The target is a radical SAM protein from Bacillota, or possibly one domain of it. The site is a short strand with a helix and loops beside it, and the binder is a 123-residue nanobody.

Target sequence: MEILSIGEIWYPVITLGYGKRLGIWFQGCQKNCLNCISPEFKVKQNGKLLHIEDLEKNIPQGCIIDGLTISGGEPFDQPQGLLKLVQWFENKYNDDILIFTGYTLEELHKKNSLIIEEVLNIISVLIDGEYIEDLNSGIGLRGSSNQNIYIWKNKDKYKDVEKCSRKVQCVFLKDRLWMIGIPPK

Starting nanobody: QVQLVETGGGLVQAGGSLRLSCVASGGSFSIADMGWFRQAPGKERDFVAGIYWRNGSTYYQDSVKGRFTISRDNAKNTVYLQMNSLKPEDTAVYYCKADVRDDERKNYYERVWGRGTLVTVSS

A model of the two together, with the target as the first chain:
Amino acid sequence: MEILSIGEIWYPVITLGYGKRLGIWFQGCQKNCLNCISPEFKVKQNGKLLHIEDLEKNIPQGCIIDGLTISGGEPFDQPQGLLKLVQWFENKYNDDILIFTGYTLEELHKKNSLIIEEVLNIISVLIDGEYIEDLNSGIGLRGSSNQNIYIWKNKDKYKDVEKCSRKVQCVFLKDRLWMIGIPPK
Amino acid sequence: QVQLVETGGGLVQAGGSLRLSCVASGGSFSIADMGWFRQAPGKERDFVAGIYWRNGSTYYQDSVKGRFTISRDNAKNTVYLQMNSLKPEDTAVYYCKADVRDDERKNYYERVWGRGTLVTVSS
């Protein structure tokens, strides 16, 4: 039974991929990015410890689930939990799974992890690389132009993704206003 | 419209060797990486080996390390897989994979697959 350190869970996410999506933000990141887009998710100890079964409780009954978006701190710093999550979602719902990672695809492969390779084999979209504020283009799902988008599955859904204008969802959490989306310029 | 064409599959006895080739062609494109996957009957497609196009860094599934070698020819947009000390469990259809970007029309990479080449290793 895998345990995940999770920062936030939200449904529906409509700003980070196609359709109405389950959003999961991992808690913890080993990287030290200068202008981190999500600094609140950096410290692993601040996360909620959850099992996959706990994630199901965050999905309203009878809702359309078009996909899963994974972000937060660094999902690939919890590779075993990440694998269980993407396997669970694919088996129960669909394969439209999008991951934002601060690692490059080269860095992920160089870890020589069968777990990481299996995650990459399951998902539809990877957006890799550090967010760099000075390279923010103001449009699309890439936060900054140094990042690459890899569309491995569901190509018809995502072929125009970098031409779309950005939107931000504002949600009220217990202790703050939370903005879901890619930062504007 | 990038296309991948594999060659070099065939029947070989255990302990033998084969060399696979894969050529990428079709317009103006950039390659992020190329590599090989394989699919045995009744199983999912599994990663075998890959190579980054920018710097030539290679990566391998543990089960083929030391037996298989991936290499490239940049000028020909070609990747090779030298398979040595072949075992019956290496029997599969081998698929070439590339992550490519149409430099004129797209700002993202897509994965393109070849049609596959059969490798059969007899005991």

Numbering runs sequentially along each chain, with no antibody scheme. All structures here are computed, so every effect on binding is a prediction rather than a measurement.

Initially, the nanobody's CDR3 pairs backbone to backbone with the target strand around Ile149 to Ile151, while CDR2 meets the helix carrying Glu106 and His109. Each step alters the parent, meaning the best design so far.

Step 1 makes p.Asp33Ser in CDR1, and the variant comes out behind in the prediction. Asp33 only grazes target Leu105 and His109, yet with the shorter serine the nanobody cannot be placed reliably. Such faint contacts do not explain the loss.

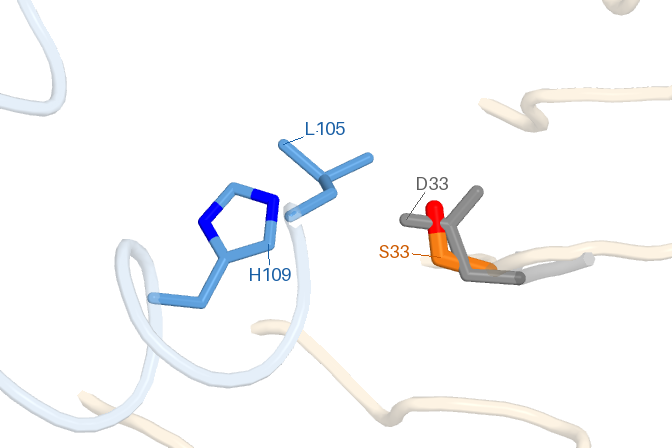
The p.Asp33Ser substitution beside target Leu105 and His109, with the old side chain gray, the new one orange and target residues blue. Each close-up shows one of several predicted models, with close polar atoms joined by dashes; the discussion ignores those that don't recur across predictions.

Step 2, p.Tyr109Phe in CDR3, leaves predicted affinity essentially unchanged, so the parent stays. Both rings rest against target Asn148 and Tyr150, and both residues form backbone hydrogen bonds with Ile149 and Ile151. The tyrosine hydroxyl appears dispensable.

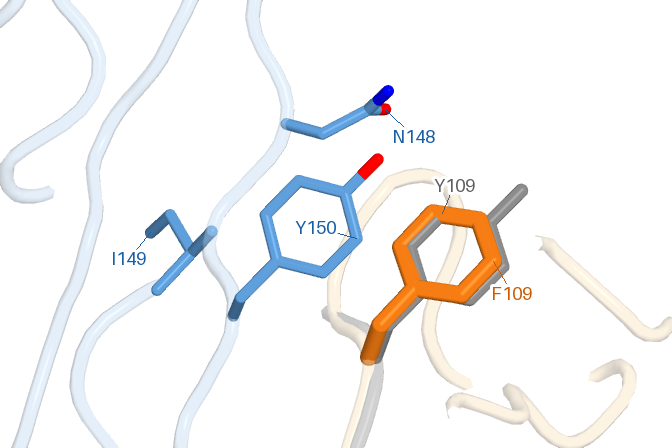
Position 109 in p.Tyr109Phe, with target Asn148, Ile149 and Tyr150.

With p.Arg111Leu in step 3, predicted affinity falls. This CDR3 arginine lies against target Trp152 and makes a backbone hydrogen bond to Lys155, whereas the variant has no dependable pose. Arginine's long, positively charged side chain may suit the tryptophan ring better than a branched hydrocarbon does.

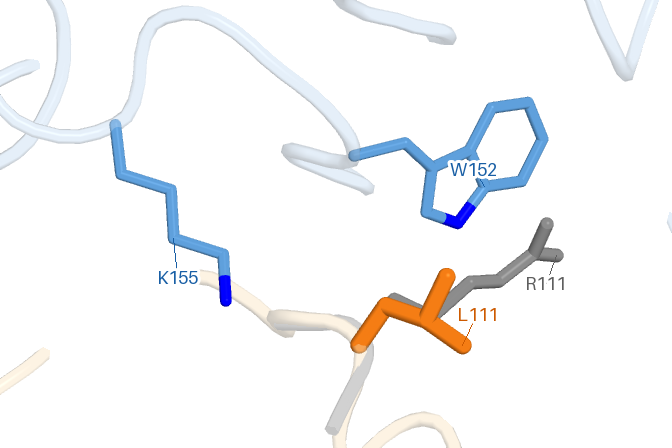
The p.Arg111Leu substitution near target Trp152 and Lys155.

Step 4 introduces p.Tyr108Val in CDR3, and the variant is expected to be a much stronger binder. Valine keeps the tyrosine's packing against target Ile149 and Ile151 and adds Glu162. Binder Lys106 and Asn107 gain backbone hydrogen bonds to target Arg142, and Asn107 bonds to the backbone of Ser145, although binder Asp99 loses contact with Tyr150. A compact hydrophobic side chain probably lets the loop settle closer. This variant becomes the parent.

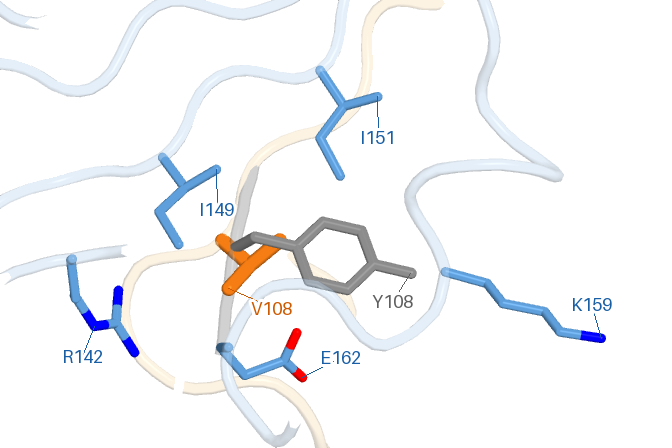
The p.Tyr108Val substitution among target Arg142, Ile149, Ile151 and Glu162.

In step 5, p.Tyr59Phe in CDR2 lowers predicted affinity. In the current parent, Tyr59 both touches target His109 and hydrogen-bonds to it, but phenylalanine keeps only the packing. Binder Tyr52 also loses contacts with target Leu105 and His109. This hydroxyl seems to help seat CDR2 on the helix.

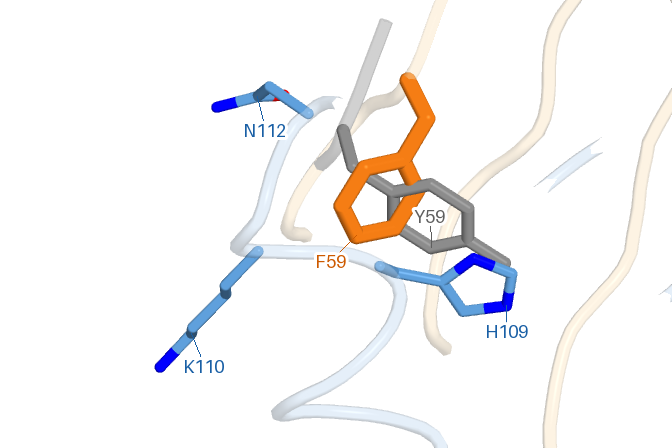
Position 59 in p.Tyr59Phe, with target His109, Lys110 and Asn112.

Step 6 combines p.Ser57Asp in CDR2 with p.Asn107Phe and p.Tyr109Asp in CDR3, and comes out far behind in the prediction. No trustworthy pose emerges. In the parent, Ser57 brushes target Glu106 and Lys110, Asn107 bonds to Arg142, Ser145 and Ile149, and Tyr109 covers Asn148 and Tyr150. Charge repulsion near Glu106, a lost amide and a lost ring could each contribute, but their effects cannot be separated.

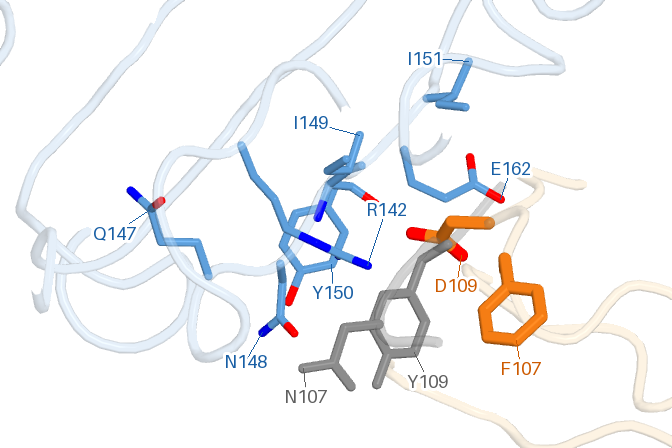
The p.Asn107Phe and p.Tyr109Asp substitutions laid onto the parent's pose, near target Arg142 and Asn148 to Ile151.

Predicted affinity drops sharply in step 7, with p.Arg105Ser in CDR3. The arginine forms a salt bridge with target Glu162 and a hydrogen bond to the backbone of Lys159. Serine, short and uncharged, holds no lasting contact. New packing by binder Asn107 and Val108 apparently cannot make up for that.

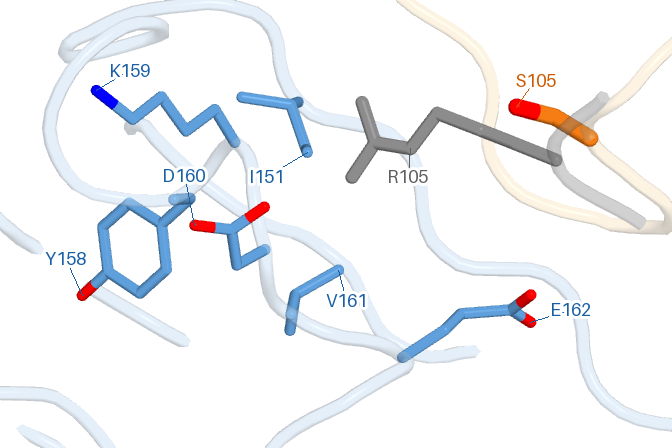
The p.Arg105Ser substitution beside target Tyr158 to Glu162.

Step 8 tries p.Val108Ile, which is expected to bind far more weakly. Isoleucine still touches target Ile149 and Glu162 but trades Ile151 for Val161. Binder Asp99 and Asn107 gain packing, while Tyr52 loses its hydrogen bonds to the helix backbone and its contact with His109. One extra carbon may be enough to shift the whole nanobody.

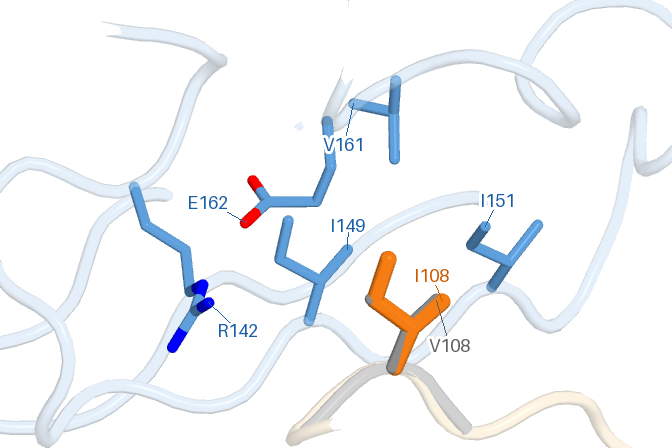
Position 108 in p.Val108Ile, with target Ile149, Ile151, Val161 and Glu162.

For step 9, p.Tyr52Arg in CDR2, the prediction is a large fall in affinity. Tyr52 lies against target Glu106 and His109 and hydrogen-bonds to the backbone of Leu105 and Glu106. Arginine merely skims Glu106, Asn148 and Tyr150. A positive charge near a glutamate looks attractive, but it seems a poor substitute for a fitted ring and hydroxyl.

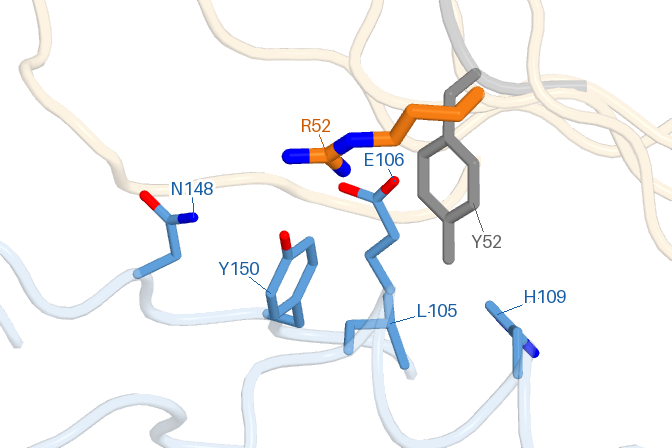
The p.Tyr52Arg substitution with target Leu105, Glu106, His109, Asn148 and Tyr150.

Step 10 joins p.Ser57Gly, p.Tyr59Leu and p.Arg111Gln, and predicted affinity falls steeply. The variant's position on the target is uncertain. Ser57 has only light contacts in the parent, but Tyr59 bonds to target His109 and Arg111 lies on Trp152. Earlier losses at 59 and 111 make those substitutions plausible causes, though neither is isolated here.

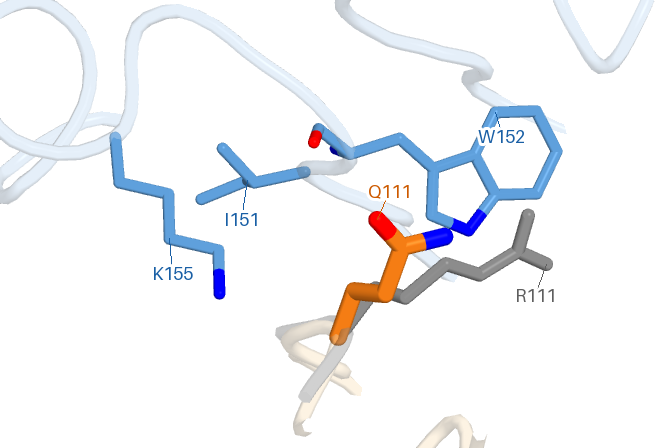
The p.Arg111Gln substitution near target Ile151, Trp152 and Lys155.

Step 11 makes p.Asp33Asn, which comes out ahead in the prediction. Asp33 has no steady contact in this parent, and asparagine only lightly touches target Leu105 and Tyr150. Binder Tyr52 gains a hydrogen bond to His109 and Asp99 regains Tyr150, while Glu110 loses its packing on Ile151. Removing the charge while keeping the size, which serine did not, may help neighboring residues settle. The substitution is carried forward.

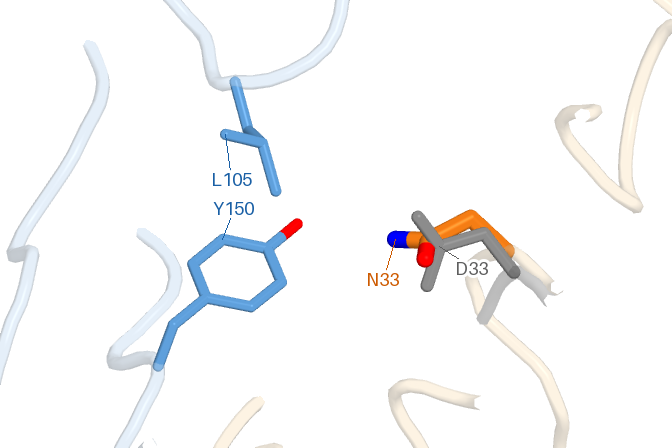
Position 33 in p.Asp33Asn, with target Leu105 and Tyr150.

In step 12, p.Ala32Asn in CDR1, p.Asn55Ser in CDR2 and p.Lys106Asp in CDR3 together raise predicted affinity. Where alanine had no stable contact, Asn32 touches and hydrogen-bonds to target Tyr150. Ser55 preserves the bond to target Glu106, and binder Asp106 preserves the backbone bond to Arg142, whose positive charge may favor aspartate over lysine. Binder Asn107 loses a bond to Asn148. No single substitution can claim the gain, and all three enter the parent.

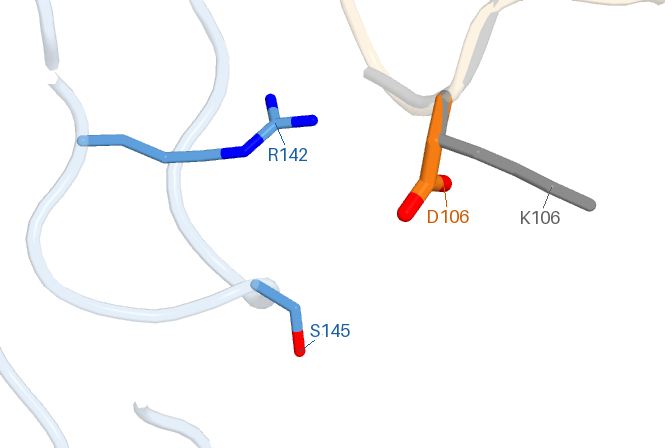
The p.Lys106Asp substitution beside target Arg142 and Ser145.

Step 13 brings p.Asn32Leu, p.Ser57Asn and p.Glu110Asp, giving what is expected to be a much weaker binder. Leu32 touches target Tyr150 but cannot hydrogen-bond to it. Asn57 keeps the bond Ser57 now makes to Glu106, while the shorter Asp110 in CDR3 hardly reaches Ile151 and Lys155, where glutamate packs in this parent. Binder Arg111 also loses its backbone pairing with Ile151. The damage may be shared among the substitutions.

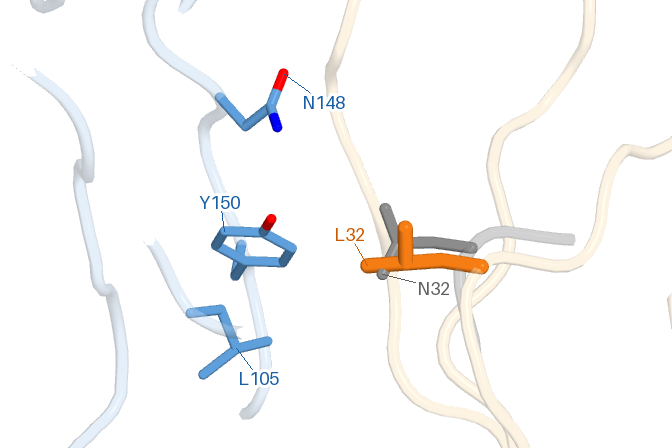
The p.Asn32Leu substitution with target Leu105, Asn148 and Tyr150.

Step 14, p.Tyr59Ala, comes out behind in the prediction. Alanine still touches target His109 but loses the hydrogen bond, as phenylalanine did, again suggesting that the hydroxyl matters. A new backbone bond from framework Arg45 to target Asn121 does not appear to compensate.

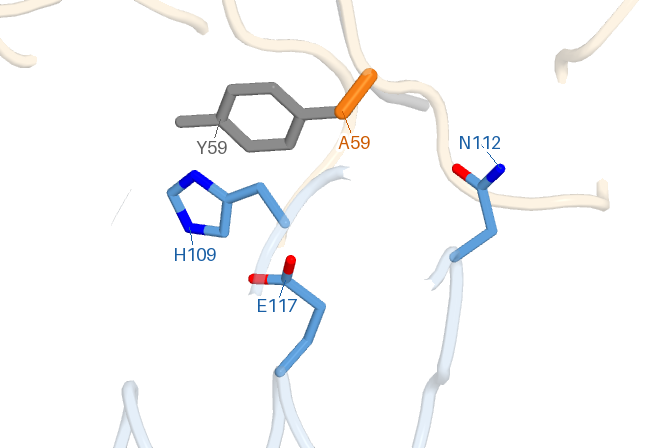
Position 59 in p.Tyr59Ala, with target His109, Asn112 and Glu117.

With p.Arg105Tyr in step 15, predicted affinity falls. Tyrosine rests against target Lys163 in place of arginine's bonds to Glu162 and Lys159. Binder Asp106 and Asn107 lose their backbone bonds to Arg142, although Asn107 finds other contacts. As with serine, the missing positive charge is a likely cause.

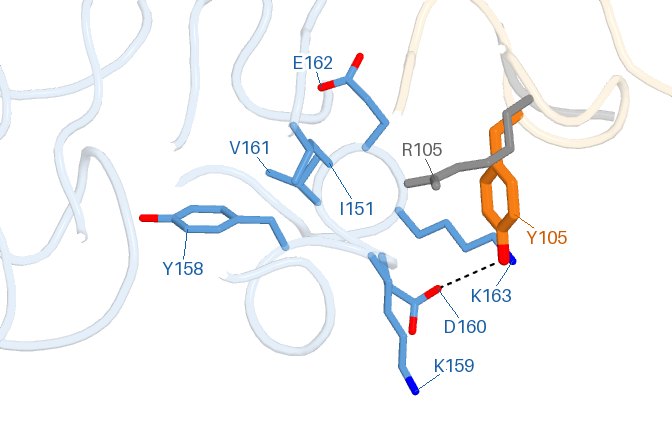
The p.Arg105Tyr substitution beside target Tyr158 to Lys163.

The best design overall comes from step 12 and carries p.Ala32Asn, p.Asp33Asn, p.Asn55Ser, p.Lys106Asp and p.Tyr108Val. It is expected to be a much stronger binder than the starting nanobody, and its interface is modeled with confidence.

Final nanobody: QVQLVETGGGLVQAGGSLRLSCVASGGSFSINNMGWFRQAPGKERDFVAGIYWRSGSTYYQDSVKGRFTISRDNAKNTVYLQMNSLKPEDTAVYYCKADVRDDERDNVYERVWGRGTLVTVSS

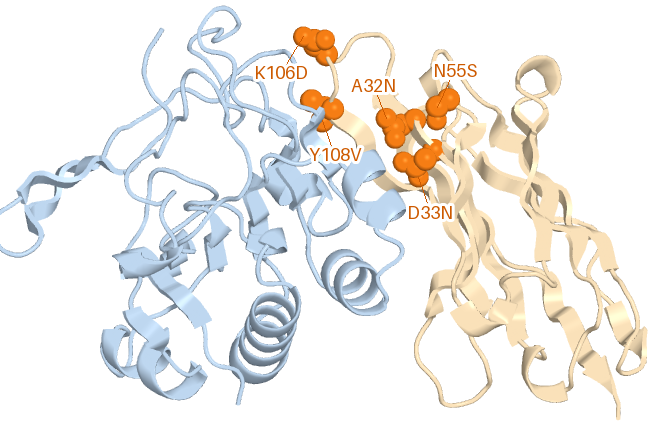
The final complex, with the target pale blue, the nanobody pale orange and side chains that differ from the start as orange spheres.

Against this target, the predictions favor a CDR3 whose backbone pairs with Ile149 and Ile151 and reaches Arg142. They favor a compact valine at binder position 108, an aromatic ring at 109 with or without its hydroxyl, and arginines at 105 and 111, facing target Glu162 and Trp152. On the helix, they favor tyrosines at binder positions 52 and 59 to pack and hydrogen-bond around target Leu105, Glu106 and His109. Near target Tyr150, a neutral asparagine is preferred at binder position 33. Asparagine at 32, serine at 55 and aspartate at 106 are supported only as a group.

The changes the predictions disfavor are enlarging position 108, shrinking 33 to serine, removing the hydroxyl at 59, swapping the ring at 52 for arginine, and giving up the arginine at 105 or 111.